Testing mutations in an antibody against the nickel-insertion protein HypA

The target is HypA, a hydrogenase nickel incorporation protein from the Terrabacteria group, and the binder is an antibody Fv, with residues numbered sequentially along each chain.

Target sequence: MHEAGLARDLISKAEDLAIADGARRVTAVTVRIGALANVTGEHLREHFAEEAKGTLAEGAVVEVVQGPDGEGALSDPYSMDLLLVGIEVEEGG

Starting antibody: VH: QVQLQQSGAELVKPGASVKISCKASGYIFTKFNINWVKQRPGKGLEWIGQINPKDGETNYNGKFKGKATLTADKSSSTAYMQFSSLTSEDSAVYFCARTLKFVPINRHYWGQGTTLTVSS VL: DIQMTQTTSSLSASLGDRVSISCRASQDIYGFLNWYQQKPDGTVKLLIHYTSVLKSGVPSRFSGSGFGTDYSLTITNLEQEDIATYFCQQTLQLPWTFGAGTKLEIK

In silico complex, binder last:
């Protein structure tokens, strides 16, 4: 339930940016997972795939980048967050 | 395809004013800021300022406040930078760039640059 | 203001080499760093967004890494088209600031 809401938020942000950029589809997203976010890449991919059905991000590949761990996790302002750090789009036309 | 097309090179005299344009295409102009960057020969890059084309809101680097004026025309999807009271220190290549801040979409585009030469 | 330092102003390498270009921030920037390529004709393009995310169309021989204040751009299997000047830029806060650039030449 928490991960499904996070996935919906990521999809909504990706769609808004893709539309603003004049694109017709989101083909990939890159998500930075904070070390303290308590979310695995595997769970995120599962929820993203389900929530993306019927959206511009349907079928998009989810790429994961890990945030700093150890002492770095304590100073990272996004250590408890999922941060959308990239999207790939298919242009209109 | 996203493009930022800048106006051509300018050769002007000290004390003159100049207005450089940056025409955007291939995206919704009002959804992204336009930034302006100065590059002198052999020097690094200096951020001049940015404009939000939706409402005209600007932020300037303090070094350029009072020197540069940024505007945008939504109907033509064009951003403008005007300099006044030009000196030889203003000779540089000037770029417009779609957003330099963090935005998840990694489509950060630069114009081709406009060379300004201020010469007696 | 956040200062960005590229201590190497010029770098010579051979075709096929692996090179790394360093960038240091005056404070923690939490990965909010872009890399740009400026070709000899003056055109500027984004290569890497948020430390390590390649822009669409950038060859996979380019990579970025780093954390805290220390970041790097690595180019493997160096090609002729990689002759350029490379700039880092912090994307954390205004005023936006850039490194002075590292010029890469093929010997």
């Amino acid at each position: 339930m928490h991960e499904a809401g996070l996935a919906r938020d990521l999809i909504s942000k990706a769609e808004d940016l893709a539309i603003a950029d004049g694109a017709r589809r989101v083909t990939a997203v890159t998500v930075r997972i904070g070390a303290l976010a308590n979310v695995t890449g595997e769970h995120l991919r599962e929820h993203f795939a389900e929530e993306a059905k019927g959206t511009l991000a349907e079928g998009a590949v989810v790429e994961v980048v890990q945030g700093p761990d150890g002492e770095g996790a304590l100073s990272d302002p996004y250590s408890m967050d999922l941060l959308l750090v990239g999207i790939e789009v298919e242009e209109g036309g | 395809q996203v493009q930022l097309q800048q106006s051509g090179a300018e050769l002007v005299k000290p004390g003159a004013s100049v207005k450089i344009s940056c025409k955007a295409s291939g995206y919704i102009f009002t959804k992204f800021n336009i930034n302006w960057v100065k590059q002198r020969p052999g020097k690094g890059l200096e951020w001049i300022g940015q404009i939000n084309p939706k409402d005209g809101e600007t932020n300037y680097n303090g070094k350029f406040k009072g020197k540069a004026t940024l505007t945008a025309d939504k109907s033509s999807s064009t951003a403008y930078m005007q300099f006044s009271s030009l000196t030889s220190e203003d000779s540089a290549v000037y770029f417009c760039a779609r957003t330099l801040k963090f935005v998840p979409i990694n489509r950060h585009y630069w114009g081709q640059g406009t060379t300004l030469t201020v010469s007696s | 203001d956040i200062q960005m330092t590229q201590t190497t102003s010029s770098l010579s390498a051979s075709l096929g080499d692996r090179v790394s270009i360093s960038c240091r921030a005056s404070q923690d920037i939490y990965g909010f760093l872009n890399w740009y390529q400026q070709k000899p004709d003056g055109t500027v393009k984004l290569l890497i967004h948020y430390t390590s995310v390649l822009k669409s169309g950038v060859p996979s021989r380019f990579s970025g890494s780093g954390f805290g204040t220390d970041y790097s751009l690595t180019i493997t299997n160096l090609e002729q088209e990689d002759i350029a000047t490379y700039f880092c830029q912090q994307t954390l806060q205004l005023p936006w600031t850039f490194g002075a650039g590292t010029k890469l030449e093929i010997k």

Everything below, structures and outcomes alike, was computed by a structure prediction model rather than measured, and real binding may differ.

The first variant carried light-chain Y50R. Y50 sits in the second light-chain loop, where it hydrogen-bonded to the target's R32 and lay against R32 and V85. Due to Y50R, the interaction was predicted to be severely undermined. The model could not place R50 with any confidence. A likely reason is charge: the mutation sets a second arginine beside the target's own.

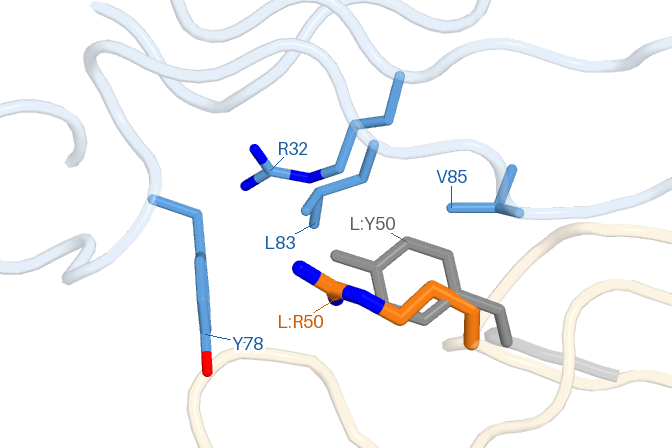
Light-chain Y50R, with the old side chain in gray, the new one in orange and the target's R32, Y78, L83 and V85 in blue. In every panel, a dashed line is a polar contact in that particular model; the discussion ignores those that don't recur across predictions.

Next came heavy-chain Y27K, made in the same starting template. Y27, in the first heavy-chain loop, rested on the target's D21. When Y27K was introduced, the modelled complex with the target was weaker, so the template stayed as it was. A lysine near an aspartate might be expected to attract it, but K27 settled on nothing. Its neighbor I28 also lost its backbone hydrogen bond with A20 and its contact with I19. The contacts don't show why the lysine failed to engage.

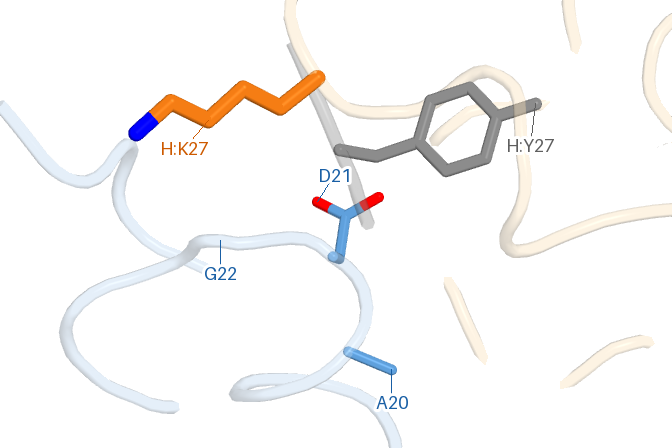
Heavy-chain Y27K near the target's A20, D21 and G22.

The next variant paired heavy-chain R107K with light-chain F32A. R107, in the third heavy-chain loop, formed salt bridges with the target's D21 and E91 and touched V89. F32, in the first light-chain loop, lay against Y78. Of the two, the better predicted binder was the template, not the R107K + F32A variant. K107 kept its bridge to E91 but lost the one to D21, while A32 reached nothing, probably because alanine is so small. The pair was tested together, so the loss can't be assigned to either mutation.

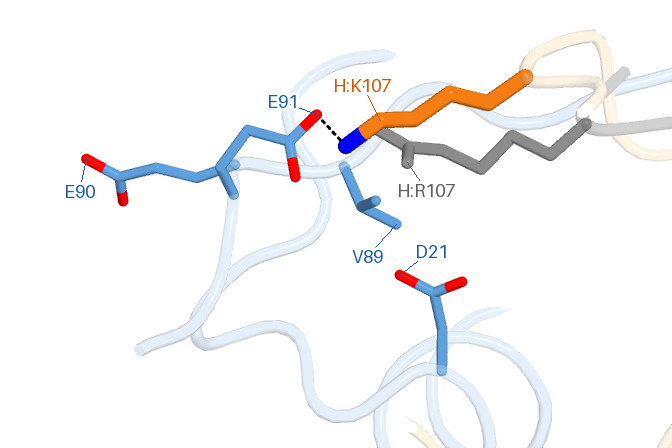
Heavy-chain R107K near the target's D21, V89, E90 and E91.

Light-chain S56D followed, again in the unchanged template. S56 sits in the second light-chain loop, just grazing the target's E88. Bearing the S56D substitution, the binder was predicted to bind the target with essentially unchanged strength, and it was not carried forward. D56 put a negative charge close to another one, which would normally be unfavorable. Perhaps the contact was too marginal for that to matter.

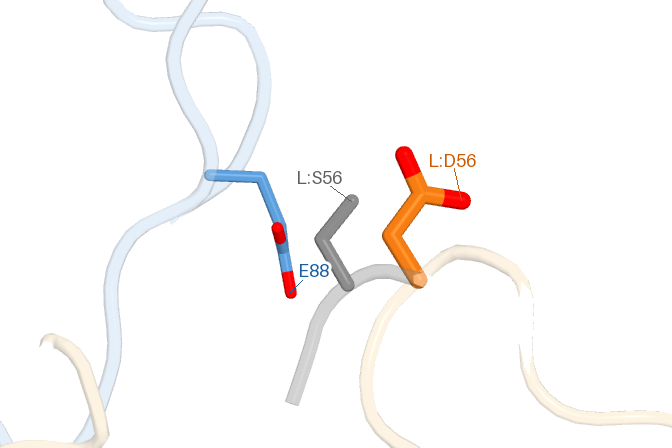
Light-chain S56D near the target's E88.

Light-chain Y50F returned to the residue that hydrogen-bonded to R32 and touched R32 and V85. Due to Y50F, the interaction was predicted to be essentially undisturbed, and the template was kept. F50 still covered both R32 and V85, giving up only the hydrogen bond. This suggests that the aromatic ring matters more here than the hydroxyl.

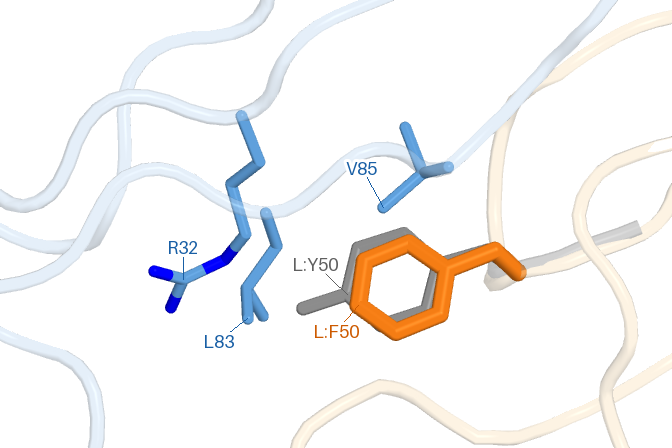
Light-chain Y50F near the target's R32, L83 and V85.

Heavy-chain R98M altered the base of the third heavy-chain loop, where R98 formed a salt bridge with the target's D21. When R98M was introduced, the complex was predicted to be weaker, and the template stood. M98 made no lasting contact with the target. Methionine has no charge to offer an aspartate, which probably explains much of the loss, even though heavy-chain L100 gained a contact with L17.

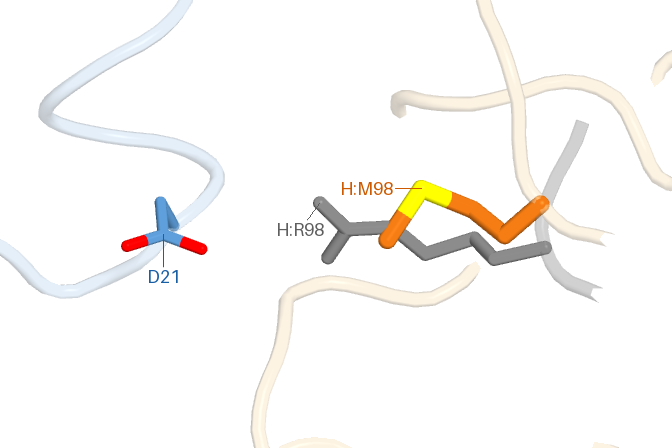
Heavy-chain R98M near the target's D21.

Heavy-chain R98Q tested the same salt bridge to D21 with a polar but uncharged side chain. Of the two, the template was again the better predicted binder. Q98 touched nothing on the target, and the whole antibody shifted, with heavy-chain Y27 and I28 losing their contacts with D21, I19 and A20. Polarity alone, it seems, does not stand in for arginine's positive charge.

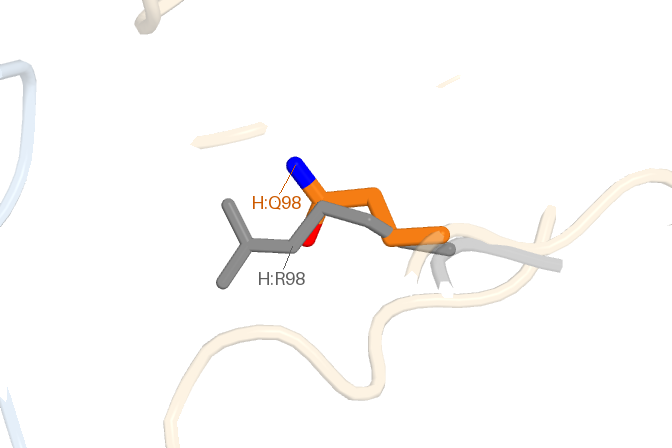
Heavy-chain R98Q, with the old binder laid onto the new pose and no target residue close enough to be drawn.

Light-chain F32I then replaced, on its own, the phenylalanine that lay against the target's Y78. Bearing the F32I substitution, the binder was predicted to bind the target less strongly, so the template did not change. I32 lost the contact with Y78. Isoleucine is greasy but not aromatic, so a flat ring may be what suits the tyrosine.

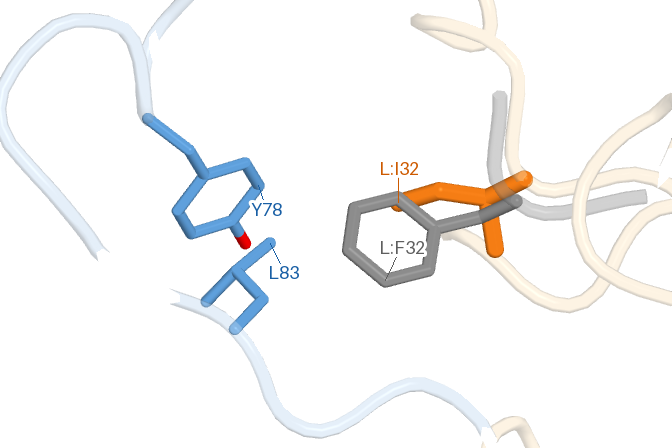
Light-chain F32I near the target's Y78 and L83.

The next variant joined heavy-chain R107Y + light-chain Y30L. R107 held its salt bridges to D21 and E91, and Y30, in the first light-chain loop, lay against the target's D76 and P77. Due to R107Y + Y30L, the interaction was predicted to be undermined, and neither mutation was kept. L30 held on to D76 and P77, but Y107 lost every contact, and the pose shifted. The missing positive charge at 107 is a plausible cause, though the pairing leaves that unproven.

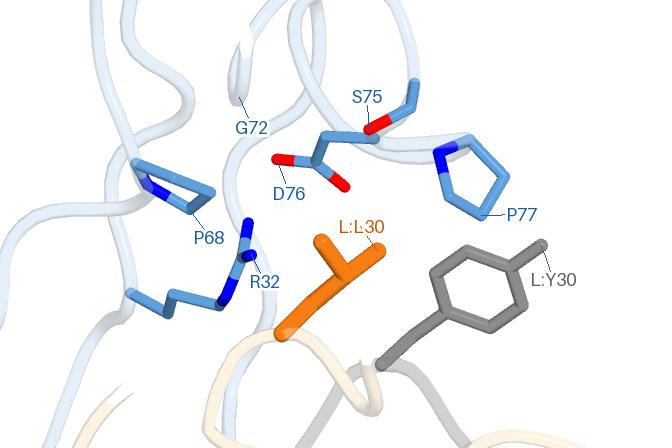
Light-chain Y30L near the target's R32, P68, G72, S75, D76 and P77.

Light-chain Y30R changed that same D76 and P77 contact by itself. When Y30R was introduced, the complex was predicted to be much weaker, and the template remained in place. R30 only skimmed P77 and Y78, and the nearby D76 did not capture it. Trading a largely hydrophobic side chain for a charged one probably cost the contact with the proline.

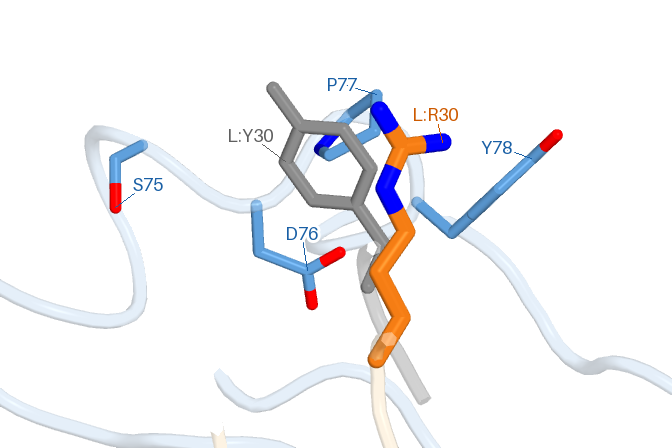
Light-chain Y30R near the target's S75, D76, P77 and Y78.

Light-chain Y50W put a larger aromatic at the position facing R32 and V85. Of the two, the template was the better predicted binder by a wide margin. The model gave W50 no reliable placement. Since phenylalanine had been tolerated here, the bulk of tryptophan is the likelier problem.

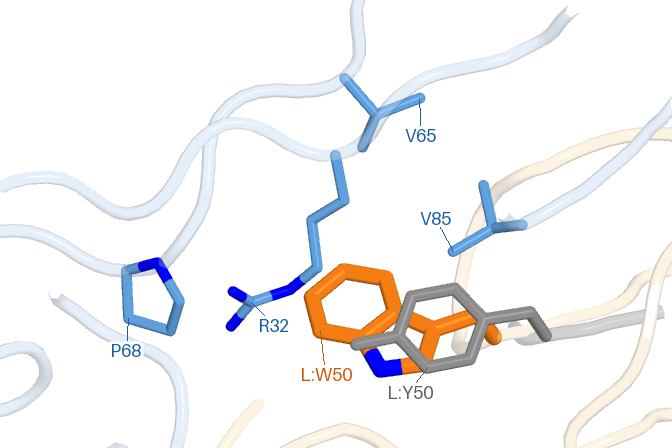
Light-chain Y50W near the target's R32, V65, P68 and V85.

Light-chain Y50K + L54Q changed two residues of the second light-chain loop: Y50, with its contacts to R32 and V85, and L54, which came only marginally near E88. Bearing both substitutions, the binder was predicted to bind the target far less strongly, and the template was retained. Neither new side chain could be placed with confidence. K50 again brings positive charge towards R32, which may be the cause, but L54Q was not tested separately.

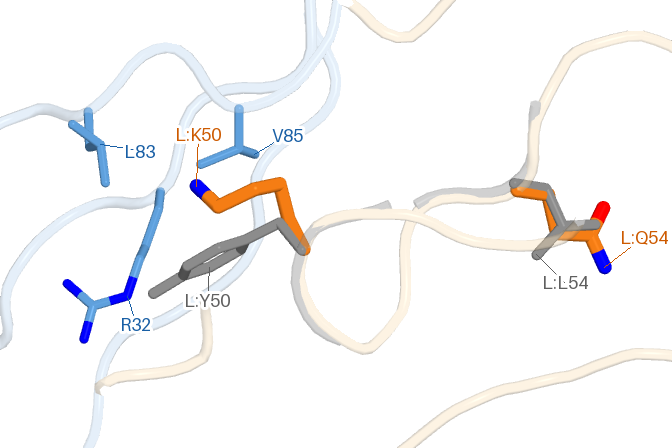
Light-chain Y50K + L54Q, laid onto the earlier design's pose, near the target's R32, L83 and V85.

Heavy-chain K31Y turned to the first heavy-chain loop, where K31 rested on the target's A20. Due to K31Y, the interaction was predicted to be reinforced, and this variant became the new template. Y31 reached D16 and L17 as well as A20, and heavy-chain F32 and L100 also gained contacts with L17. A tyrosine probably covers this largely hydrophobic patch better than a charged lysine.

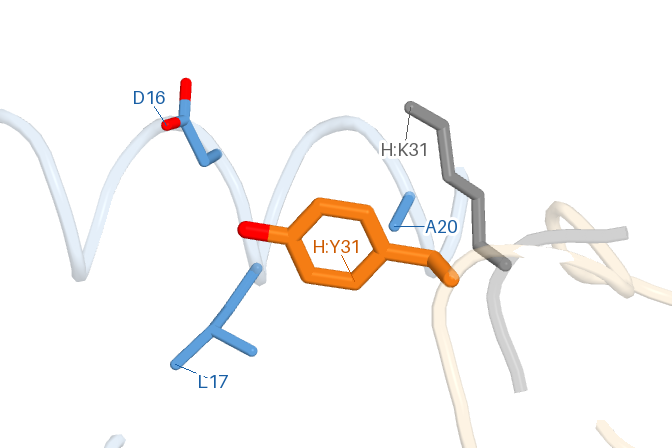
Heavy-chain K31Y near the target's D16, L17 and A20.

Light-chain V53F was built on that Y31 template. V53, in the second light-chain loop, sat against the target's T30. When V53F was introduced, the complex was predicted to be weaker, so the Y31 template stayed. F53 kept T30 and added V65, yet heavy-chain Y31 lost L17 and N106 lost its backbone hydrogen bond with V85. The larger ring may have disturbed the fit elsewhere.

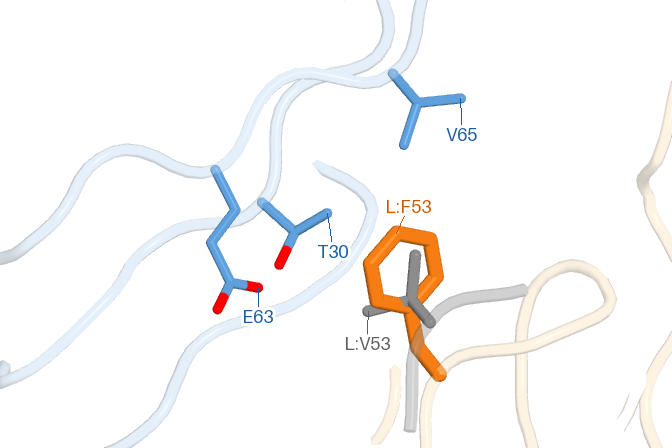
Light-chain V53F near the target's T30, E63 and V65.

Heavy-chain R98N went back to the salt bridge with D21, now in the Y31 template. Of the two, the template was by far the better predicted binder. N98 made no lasting contact, and heavy-chain L100 and I105 lost some of theirs. Asparagine is both short and uncharged, so it probably can't replace the arginine.

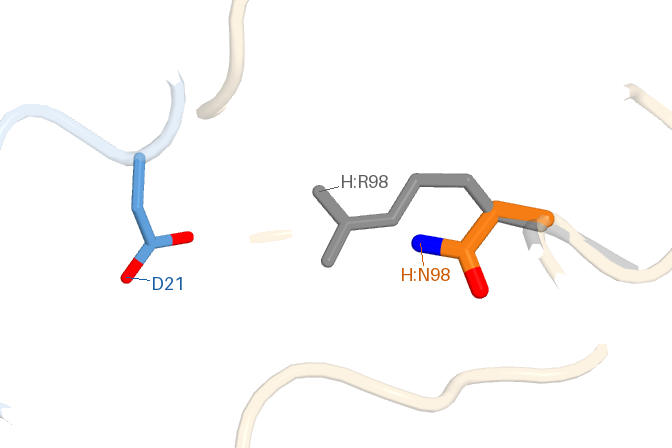
Heavy-chain R98N near the target's D21.

Heavy-chain Y27S + V103P came next. In the Y31 template, Y27 made only slight contact with A20 and D21, and V103, in the third heavy-chain loop, only slight contact with L84. Bearing both substitutions, the binder was predicted to bind the target more strongly, and it became the template. S27 now sat against D21 and P103 against L83, while heavy-chain F102 gained Y78 and R107 gained L17. Which mutation helped, or whether both did, is unresolved.

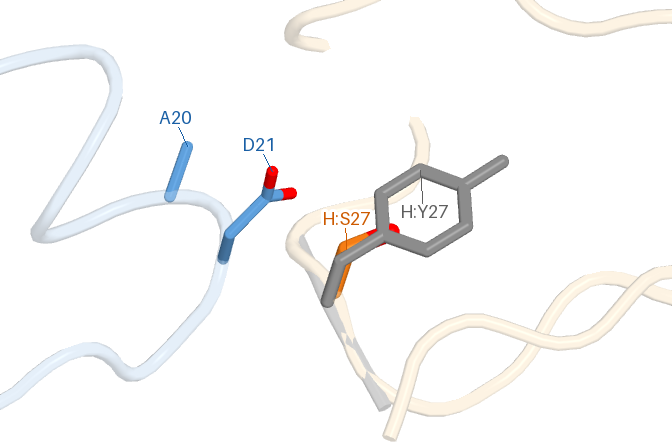
Heavy-chain Y27S near the target's A20 and D21.

Heavy-chain P104L changed the neighboring residue in the third heavy-chain loop, where P104 just brushed V85. Due to P104L, the interaction was predicted to be reinforced, and the variant became the template. L104 lay against L84 and G86 and formed a backbone hydrogen bond with L84, and I105 gained one with V85. Leucine's flexible, greasy side chain probably suits L84.

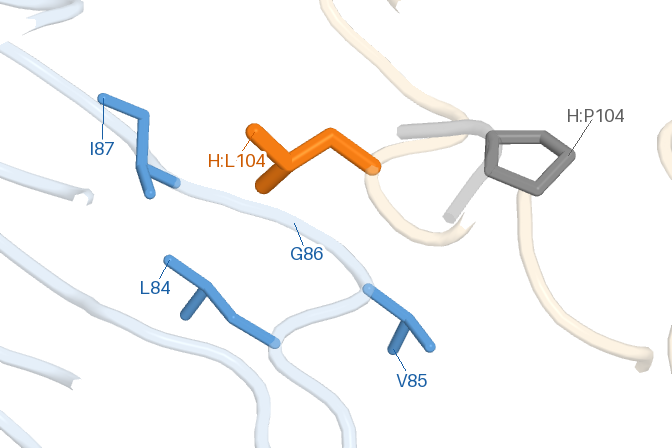
Heavy-chain P104L near the target's L84, V85, G86 and I87.

Heavy-chain F32N + light-chain H49L altered two residues of the L104 template. F32 covered L17 and A20 from the first heavy-chain loop, and H49, just before the second light-chain loop, touched T30. When the pair was introduced, the complex was predicted to be much weaker, and the template stayed. N32 did gain a hydrogen bond to D21, but the pose shifted and heavy-chain I28 lost its hold on A20. Swapping a hydrophobic ring for a polar side chain may be to blame, though the two effects can't be separated.

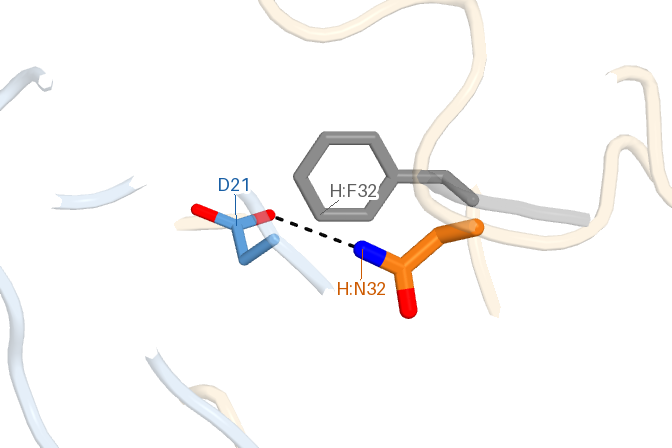
Heavy-chain F32N, with the old binder laid onto the new pose, near the target's D21.

The overall best was therefore the template carrying heavy-chain Y27S, K31Y, V103P and P104L, predicted to bind far more strongly than the starting antibody.

Final antibody: VH: QVQLQQSGAELVKPGASVKISCKASGSIFTYFNINWVKQRPGKGLEWIGQINPKDGETNYNGKFKGKATLTADKSSSTAYMQFSSLTSEDSAVYFCARTLKFPLINRHYWGQGTTLTVSS VL: DIQMTQTTSSLSASLGDRVSISCRASQDIYGFLNWYQQKPDGTVKLLIHYTSVLKSGVPSRFSGSGFGTDYSLTITNLEQEDIATYFCQQTLQLPWTFGAGTKLEIK

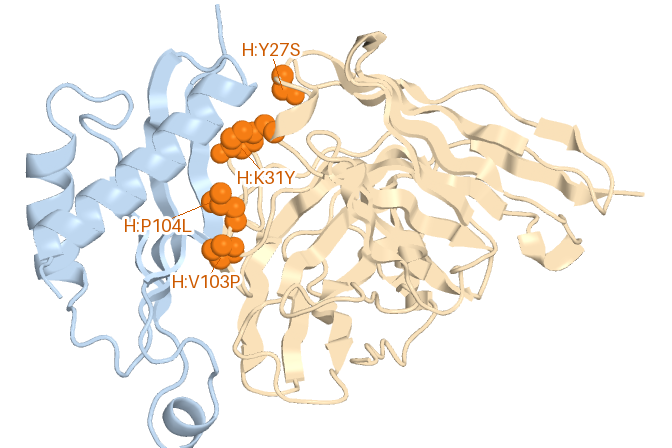
The whole final complex, with the target in pale blue, the binder in pale orange and the changed side chains as orange spheres.

For this target, the predictions favor a positive charge facing D21. Arginine at heavy-chain 98 outdid methionine, glutamine and asparagine. Arginine at 107, which bridges D21 and E91, also looks worth keeping, although its replacements were only tested alongside other mutations.

Around L17 and A20, they favor tyrosine at heavy-chain 31, and probably an aromatic at 32. Leucine at 104 suits the strand around L84. Serine at 27 and proline at 103 did well as a pair, while lysine at 27 did not.

On the light chain, position 50 favors a tyrosine or phenylalanine against R32: arginine and tryptophan fared badly there, as did lysine alongside L54Q. Tyrosine at 30 and phenylalanine at 32 suit the surface around P77 and Y78, and valine at 53 was preferred to a bulkier ring. Position 56 seems tolerant.

What to avoid is extra positive charge beside R32, neutral side chains opposite D21, and added bulk where the fit is already close. A new contact is not enough by itself: F53 and N32 each gained one in variants predicted to bind less well.